Biochemist: The target is prefoldin subunit beta from a Candidatus Lokiarchaeota archaeon: MMRLPPQLKNQYDQLIQTEQRIRQFNSQRNQWELQKATLENAISELEEAKEKNPDVEIYKNAGAILIESPNIDELLEELKEKEELLTMRLKTVKKQIDRVSQQYEQMKQKFQQSVQQMSQGQNFQAPM

The starting minibinder is: MSARRKLEEIMEEVERLAKEIGDEDAEEALDEIKYVAENEPDREDAIILLEAYRRLFRRAARRARRRRRR

In silico complex, binder last:
């Protein structure tokens, strides 16, 4: 394992931490995208069921038992509100991903330049 | 009215509405909304986003009040 000067080690550690933040944000984005798709499917199925039978009874899963839900219109309204909030949270996390990714690319370029200067025998101890 | 004061007013209302909604999703979203209000460098874009959250939360709070009257 090649030894790095402390300044390069610090830059490398920051790169790893920033990459981990990007992975965490992407994982959150993926989870919310899946939840949103599930909501869209549920909304579509409920709208189809209501069209076929306006008096359809809806039951929600409460673990060990099923509980009769409110009427279908109230459930649809609730699910559409959840979908809208999730859409907003996705918009927010996508902005965070873009910002942190730009930071990562700048740090990566700076690190690569520092490593190249070390390989050419240039001194990193005094930036002046 | 300054952009910072406008963001503060929206954030205060959104926090109150989240409590009125009483929903775990709304409470979790507060951290994200607060981050935007405090850290987004484009203040007009932040206002647009927070206004969208406020509209959503106002609708959700009205719905929560209806359910409690039953």
């Amino acid at each position: 394992m090649m030894r790095l000067p402390p300044q390069l080690k610090n830059q490398y550690d920051q790169l790893i931490q920033t990459e981990q933040r990007i992975r965490q944000f992407n994982s959150q984005r993926n989870q919310w995208e899946l939840q949103k798709a599930t909501l869209e499917n549920a909304i579509s199925e409920l709208e189809e069921a209501k069209e076929k039978n306006p008096d359809v009874e809806i039951y929600k899963n409460a673990g060990a038992i099923l509980i009769e839900s409110p009427n279908i219109d109230e459930l649809l309204e609730e699910l559409k509100e959840k979908e809208e909030l999730l859409t907003m949270r996705l918009k927010t996390v996508k902005k965070q991903i873009d910002r942190v990714s730009q930071q990562y690319e700048q740090m990566k370029q700076k690190f690569q330049q520092s490593v190249q200067q070390m390989s050419q025998g240039q001194n990193f101890q005094a930036p002046m | 009215m300054s952009a910072r004061r406008k963001l503060e007013e929206i954030m205060e209302e959104v926090e109150r509405l989240a409590k009125e909604i009483g929903d775990e999703d709304a409470e979790e979203a507060l951290d994200e909304i607060k981050y935007v209000a405090e850290n987004e460098p484009d203040r007009e874009d932040a206002i647009i986003l927070l206004e969208a959250y406020r509209r959503l939360f106002r609708r959700a709070a009205r719905r929560a009040r209806r359910r409690r009257r039953r």

Structural biologist: All structures and outcomes here are computed, and no experiment backs the verdicts on binding.

Biochemist: What does E32D/P41L do to the binder?

Structural biologist: Binder Glu32 rests on target Trp32 and forms a salt bridge with target Arg89, while loop residue Pro41 grazes target Arg99. Predicted affinity falls sharply, and no reliable pose emerges. Shortening the acid could strain the bridge, or losing proline could loosen the loop; this pair cannot separate the two. The starting design remains our template.

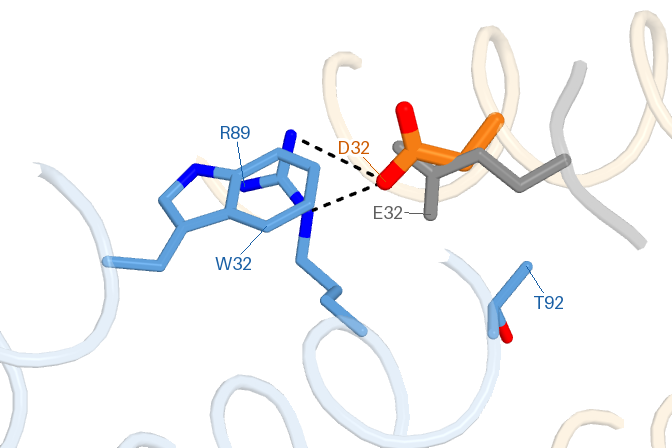
E32D near target Trp32, Arg89 and Thr92, with the old side chain gray, the new one orange and target residues blue. These views use one predicted model apiece and draw its polar contacts as dashes; some don't hold up in repeat predictions, and the text doesn't count them.

Biochemist: And D45Y/L49N/R59Y, in the third helix?

Structural biologist: Asp45 and Arg59 pair with the target's Lys95 and Glu84, and Leu49 lies against its Met88 and Lys91. This is a far poorer predicted binder, with no trustworthy placement. Giving up both charges and a hydrophobic contact together is probably too much.

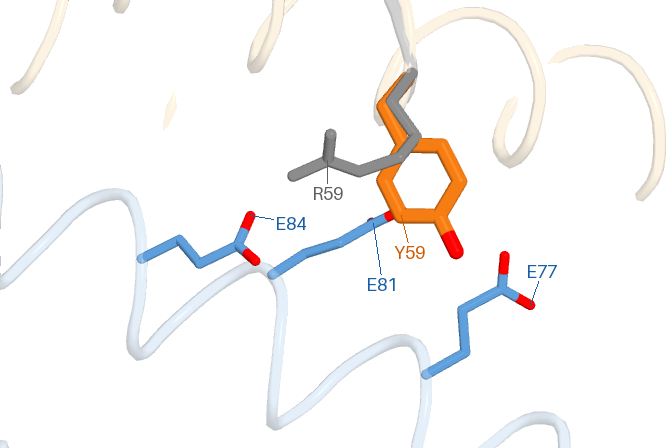
R59Y overlaid on the template's pose, near target Glu77, Glu81 and Glu84.

Biochemist: How about E40N/D45E?

Structural biologist: In the binder's loop, Glu40 bridges to target Arg99; Asp45 bridges to target Lys95. The modelled interaction gets stronger, making this the template. Asn40 only brushes the target's Gln96 and Arg99, but Glu45 keeps its bridge, and binder Leu49 now meets Lys95. The longer acid may suit that lysine better, though either mutation could be responsible.

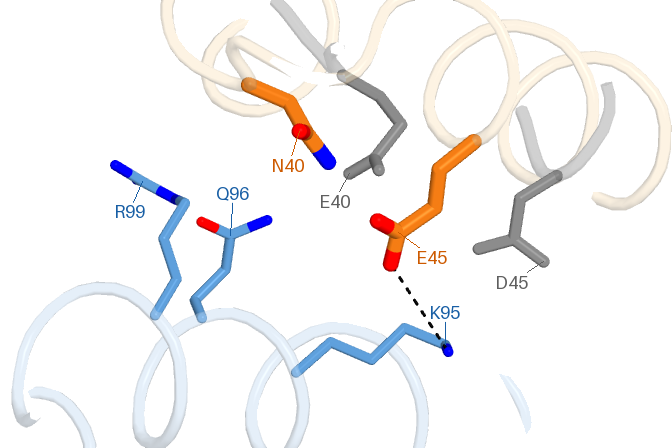
D45E and E40N with target Lys95, Gln96 and Arg99.

Biochemist: What happens with L49F/R59M/R66M?

Structural biologist: Leu49 leans on target Lys95, while Arg59 and Arg66 pair with target Glu84 and Glu77. The mutant is far inferior by the score and cannot be placed with confidence. Methionine offers those acids no countercharge, and phenylalanine may be too bulky.

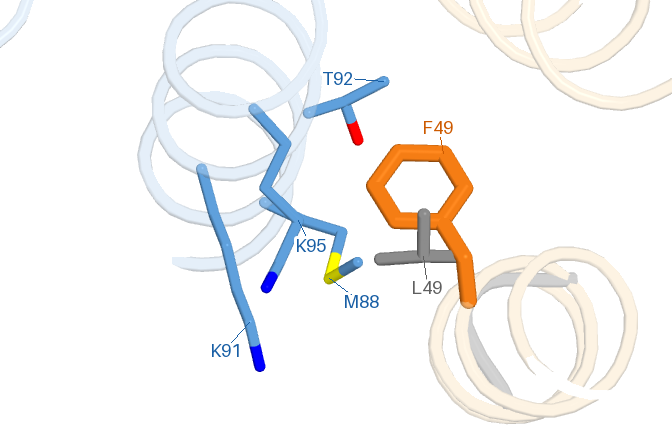
L49F overlaid on the template's pose, beside target Met88, Lys91, Thr92 and Lys95.

Biochemist: Next, R43E/E45T/L56V?

Structural biologist: Arg43 has no stable partner, Glu45 pairs with target Lys95, and Leu56 covers the target's Glu84, Leu85 and Met88. Predicted affinity falls, and the binder docks differently. Thr45 now meets target Tyr12 and Phe111, Val56 meets target Met2, and Glu43 remains unengaged. Losing a charge pair and trimming the leucine plausibly undermine the original site.

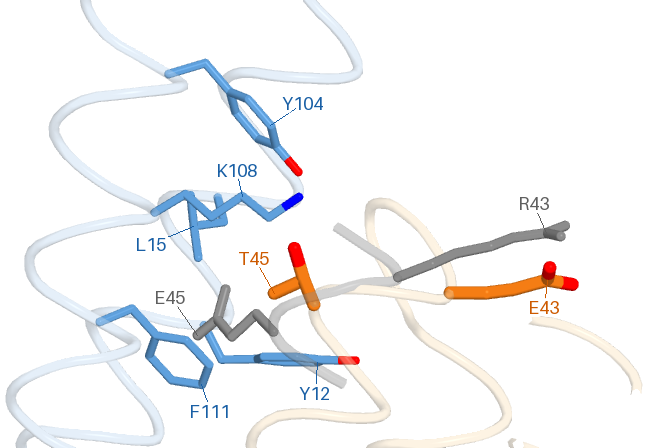
E45T and R43E, with the old binder overlaid on the new pose, near target Tyr12, Leu15 and Phe111.

Biochemist: And D25L/E32Q/Y53H?

Structural biologist: Asp25 pairs with target Lys82, and Glu32 engages target Trp32 and Arg89. Tyr53 sits on the target's Leu85 and Met88, hydrogen bonding to Thr92 and the Met88 backbone. The modelled interaction gets much weaker, leaving no dependable pose. Removing acids that face basic residues may explain it, but the ring changes too.

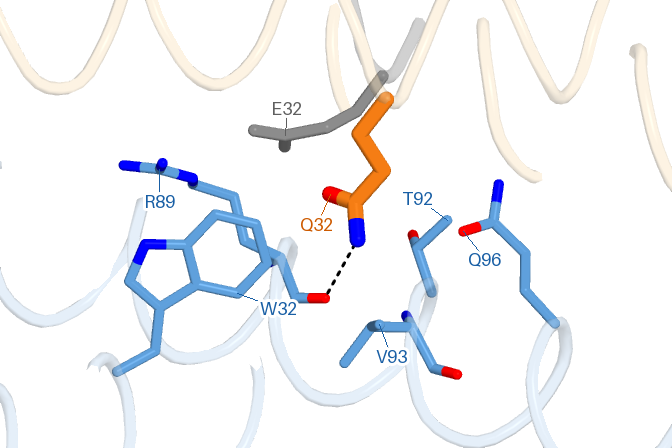
E32Q with target Trp32, Arg89, Thr92 and Gln96.

Biochemist: What about V36F/A60M/R67Q?

Structural biologist: All three make only glancing contacts with the target: Val36 with Thr92 and Gln96, Ala60 with Glu81, and Arg67 with Glu78. This is a better predicted binder and becomes the template. Phe36 lies across target Thr92, Lys95 and Gln96, Met60 rests on target Glu81, and Gln67 stays marginal. Binder Tyr53 adds a hydrogen bond to the target's Arg89 backbone, although binder Arg63 loses its bridge to target Glu77. The larger side chains probably fill gaps, since even polar residues offer carbon atoms to pack against.

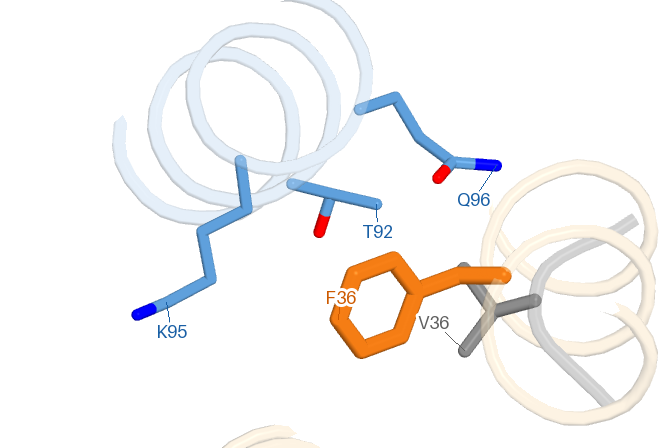
V36F with target Thr92, Lys95 and Gln96.

Biochemist: How does L49I/Y53H/R70E fare?

Structural biologist: Leu49 now touches target Lys91 and Thr92, Tyr53 has its packing and hydrogen bonds around target Met88, and Arg70 pairs with target Glu74. Predicted affinity holds about level, so the template stays. Ile49 shifts to target Lys95, His53 keeps only Met88, and Glu70 faces Glu74's like charge. New contacts may compensate: binder Ala29 reaches target Leu85, and binder Arg63 bridges to target Glu78.

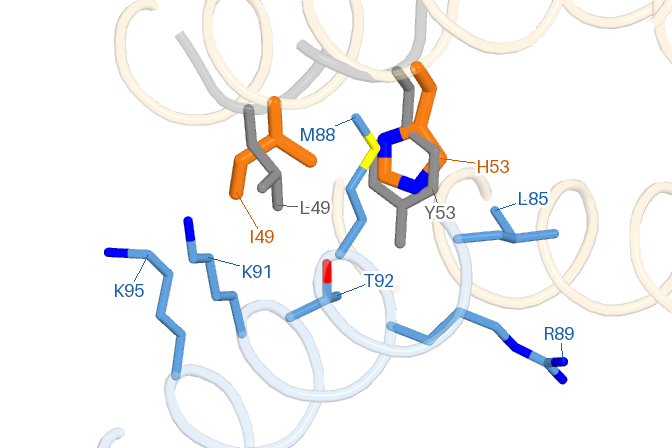
Y53H and L49I with target Leu85, Met88, Thr92 and Lys95.

Biochemist: And A29Q/R63L?

Structural biologist: Ala29 sits against target Arg89. Arg63 lies along the target's Glu77, Glu78 and Glu81, forming a salt bridge with the last. Predicted affinity falls steeply, with no credible pose. Leucine is a poor chemical match for an acidic cluster, and glutamine may crowd the alanine's place.

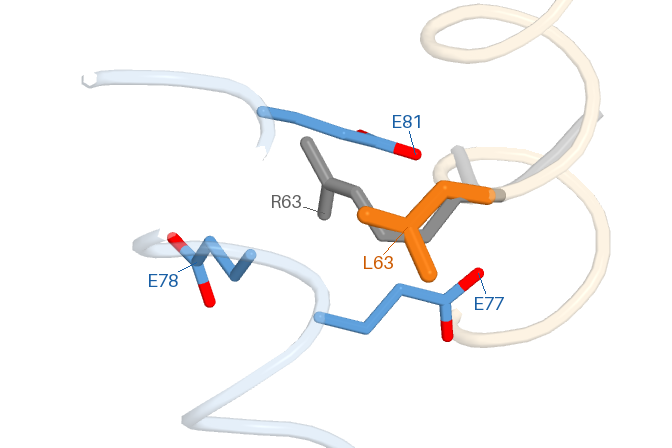
R63L overlaid on the template's pose, beside target Glu77, Glu78 and Glu81.

Biochemist: What comes of F36Q/E45D/R70Q?

Structural biologist: Phe36 spans target Thr92, Lys95 and Gln96, Glu45 both lies against and bridges to Lys95, and Arg70 pairs with target Glu74. The mutant is inferior by the score. Gln36 retains only Thr92, Asp45 keeps the bridge without the packing, and Gln70 hardly reaches Glu74. Since reversing the charge at 70 is tolerated in another mutant, I suspect the thinner packing around Lys95.

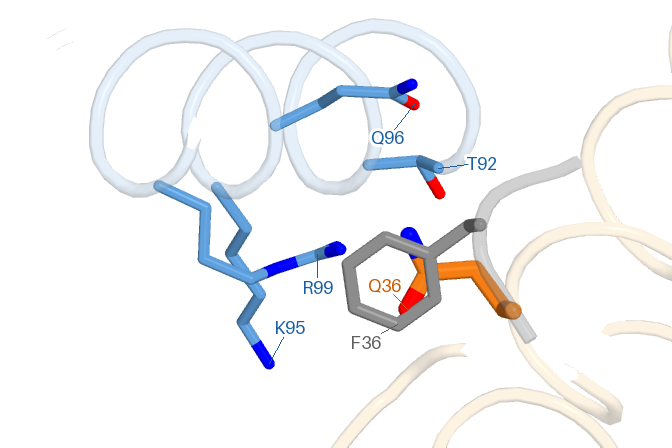
F36Q with target Thr92, Lys95, Gln96 and Arg99.

Biochemist: What about R43L/L49I?

Structural biologist: Arg43 has no lasting target contact, and Leu49 touches target Lys91 and Thr92. The modelled interaction is essentially unchanged. Leu43 is equally unengaged, Ile49 again moves to target Lys95, and binder Ala52 leaves target Met88. Isoleucine seems a fair substitute, being similar in size and hydrophobicity.

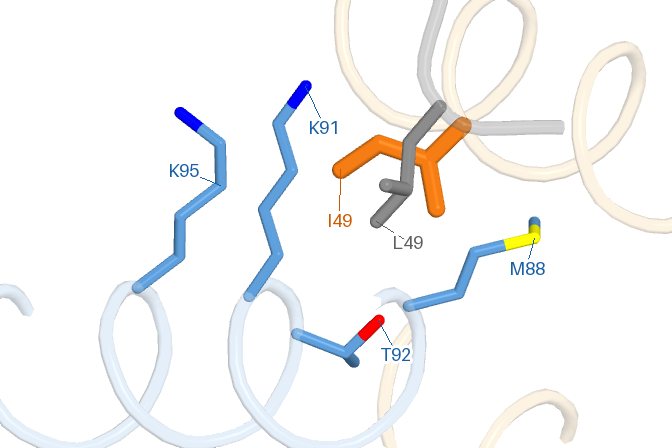
L49I with target Met88, Lys91, Thr92 and Lys95.

Biochemist: And A29Q/A52G/Y53N?

Structural biologist: Ala29 contacts target Arg89, Ala52 contacts target Met88, and Tyr53 covers the target's Leu85 and Met88 while hydrogen bonding nearby. The result is a much poorer predicted binder. Gln29 meets Leu85 and hydrogen bonds to Arg89, but binder Glu32 loses its bridge to that arginine. Gly52 scarcely reaches Met88, and Asn53 keeps only that methionine. Less hydrophobic cover is a likely cost, and glycine may destabilize the helix. Gln29 is also suspect, as both mutants carrying it fare badly.

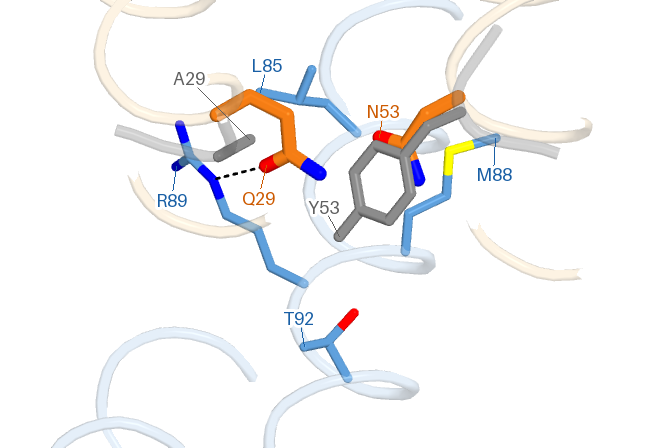
Y53N and A29Q with target Leu85, Met88, Arg89 and Thr92.

Biochemist: Does E27A/I48D change anything?

Structural biologist: Neither Glu27 nor Ile48 has a steady partner on the target. The mutant is about equal by the score. The replacements make no regular contact either, which probably explains the tolerance.

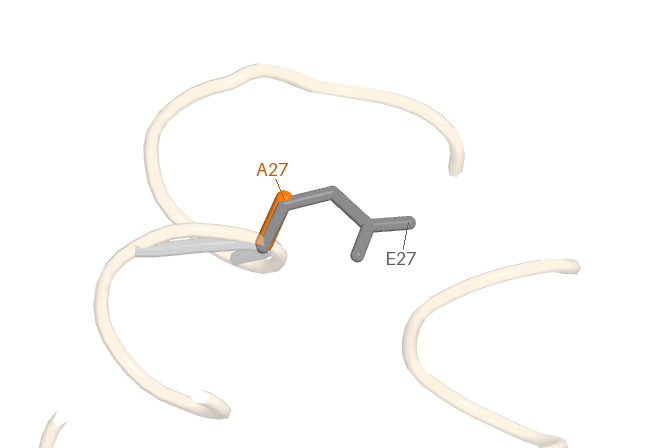
E27A, with no target residue close enough to draw.

Biochemist: How about D25Y/F57W?

Structural biologist: In this template, Asp25 bridges to target Arg89, and Phe57 rests on target Leu85. The modelled interaction gets far weaker, and the pose is unresolved. Tyrosine gives up the charge pair, while tryptophan may overfill the space beside the leucine.

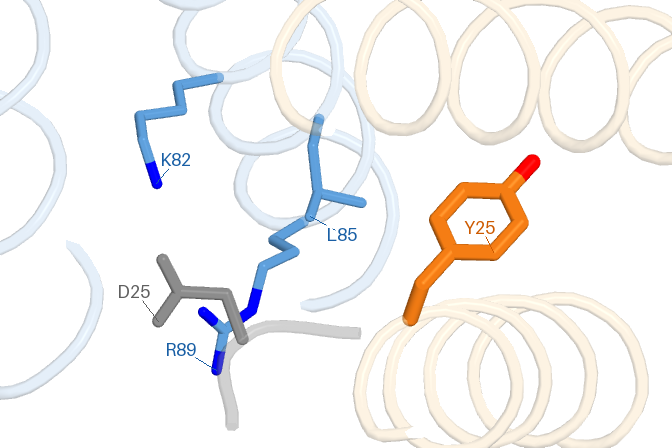
D25Y overlaid on the template's pose, near target Lys82, Leu85 and Arg89.

Biochemist: And A3P/M11L, in the first helix?

Structural biologist: Ala3 and Met11 make no consistent contact with the target. Predicted affinity stays much the same. Pro3 and Leu11 also stay clear, and a proline so near the helix's start probably disturbs little.

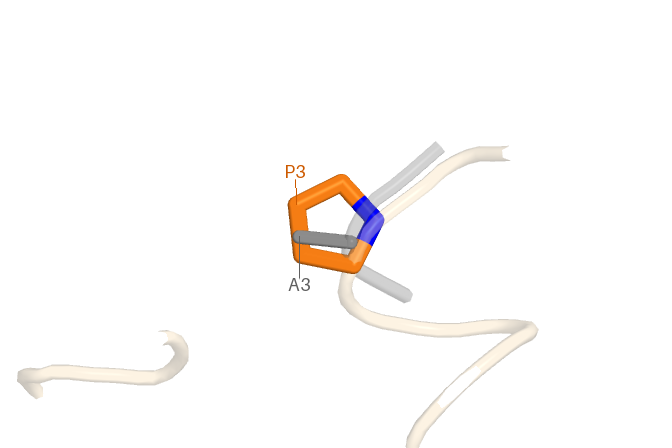
A3P, with no target residue in drawing range.

Biochemist: What does A29I/Y35F/N40S do?

Structural biologist: Ala29 touches target Arg89, Tyr35 lies on target Gln96, and Asn40 skims target Arg99. Predicted affinity falls. Yet Ile29 keeps Arg89 and adds target Leu85, Phe35 keeps Gln96, and Ser40 hydrogen bonds to Arg99. These contacts don't explain the decline, though it is another loss with a larger residue at 29.

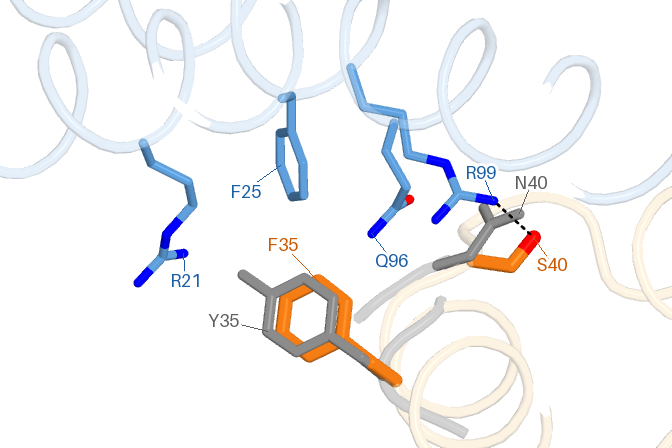
Y35F and N40S with target Arg21, Phe25, Gln96 and Arg99.

Biochemist: And E38A/L49I/Y53F?

Structural biologist: Glu38 has no regular partner, and Leu49 contacts target Lys91 and Thr92. Tyr53 combines packing with hydrogen bonds to the target's Thr92 and its Met88 and Arg89 backbone. This is a comparable predicted binder. Ala38 stays unengaged and Ile49 turns to target Lys95. Phe53 loses the hydrogen bonds but lies against target Leu85, Met88, Arg89 and Thr92, suggesting that the ring matters more than the hydroxyl.

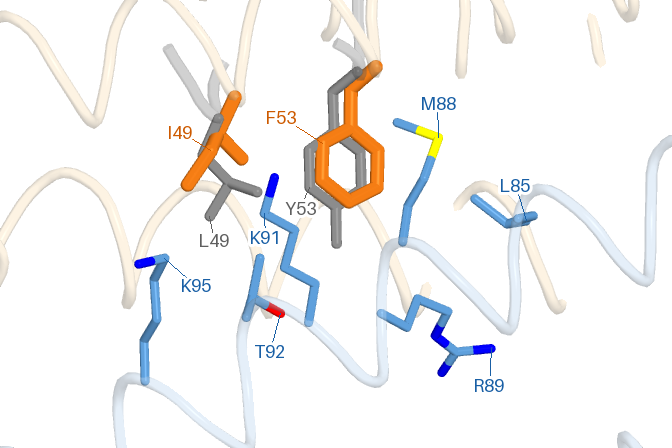
Y53F and L49I with target Leu85, Met88, Arg89, Thr92 and Lys95.

Biochemist: What about N40K/L49K/A52M?

Structural biologist: On the target, Asn40 brushes Arg99, Leu49 meets Lys91 and Thr92, and Ala52 meets Met88. The modelled interaction gets weaker. Lys40 finds no steady partner, and Lys49 hydrogen bonds to Thr92 but sits near target Lys95. Met52 still touches Met88, while binder Tyr53 loses its hydrogen bonds. Repulsion between the lysines is a plausible cause, perhaps along with crowding by methionine.

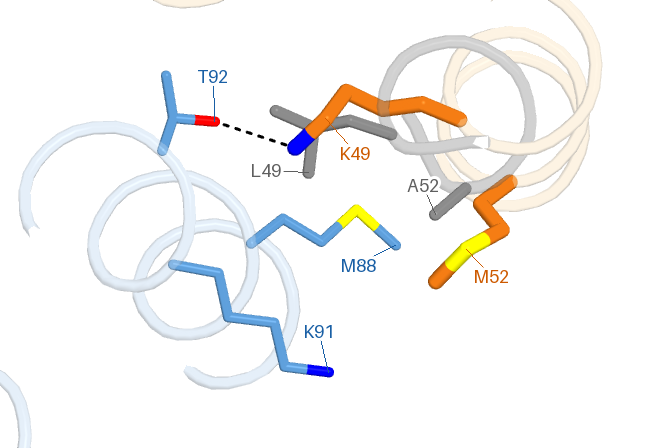
L49K and A52M with target Met88, Lys91 and Thr92.

Biochemist: And E32D/Y35L?

Structural biologist: Glu32 engages target Trp32 and Arg89, and Tyr35 rests on target Gln96. Predicted affinity is roughly unchanged. Asp32 loses the tryptophan contact but keeps the salt bridge, and Leu35 finds target Phe25. The shorter acid can therefore serve here, so the large loss with E32D/P41L may reflect the proline mutation or that earlier template.

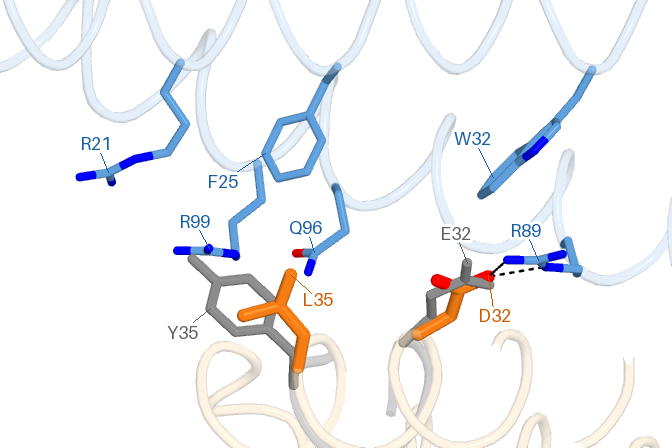
E32D and Y35L with target Phe25, Trp32, Arg89 and Gln96.

Biochemist: Which design comes out best overall?

Structural biologist: The template carrying V36F/E40N/D45E/A60M/R67Q. It is a better predicted binder than the start, with a confidently modelled interface: MSARRKLEEIMEEVERLAKEIGDEDAEEALDEIKYFAENNPDREEAIILLEAYRRLFRRMARRARRQRRR

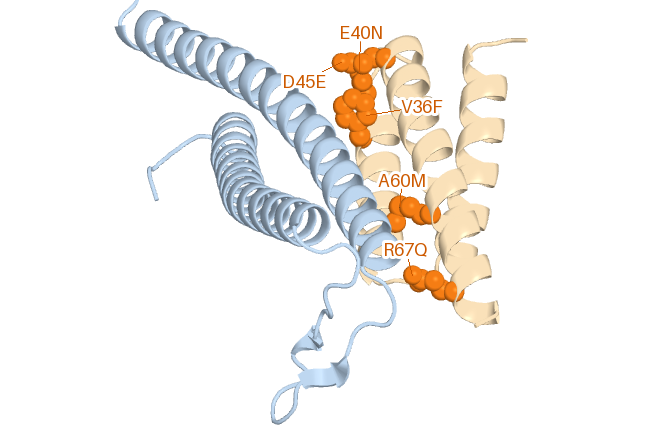
The final complex, with the target pale blue, the binder pale orange and side chains that differ from the start as orange spheres.

Biochemist: So what does this target want from a binder?

Structural biologist: The predictions favor a hydrophobic center flanked by matched charges, supplied by the binder's second and third helices. Around target Leu85 and Met88, they favor a ring at binder position 53, supported by Leu56 and Phe57. Leucine or isoleucine suits 49, and the best design has Phe36 over target Thr92, Lys95 and Gln96, with Met60 against target Glu81.

For charge, they favor binder acids at 25, 28 and 32 facing target Arg89, and Glu45 facing target Lys95. Binder arginines at 59, 63 and 66 complement the target's Glu84, Glu81 and Glu77, while the terminal Arg70 seems less important.

They disfavor stripping those charge pairs, putting lysine or asparagine at 49, enlarging Ala29, or shrinking the cover over target Met88 with glycine and asparagine. Because every mutant combines mutations, each of these preferences remains an inference.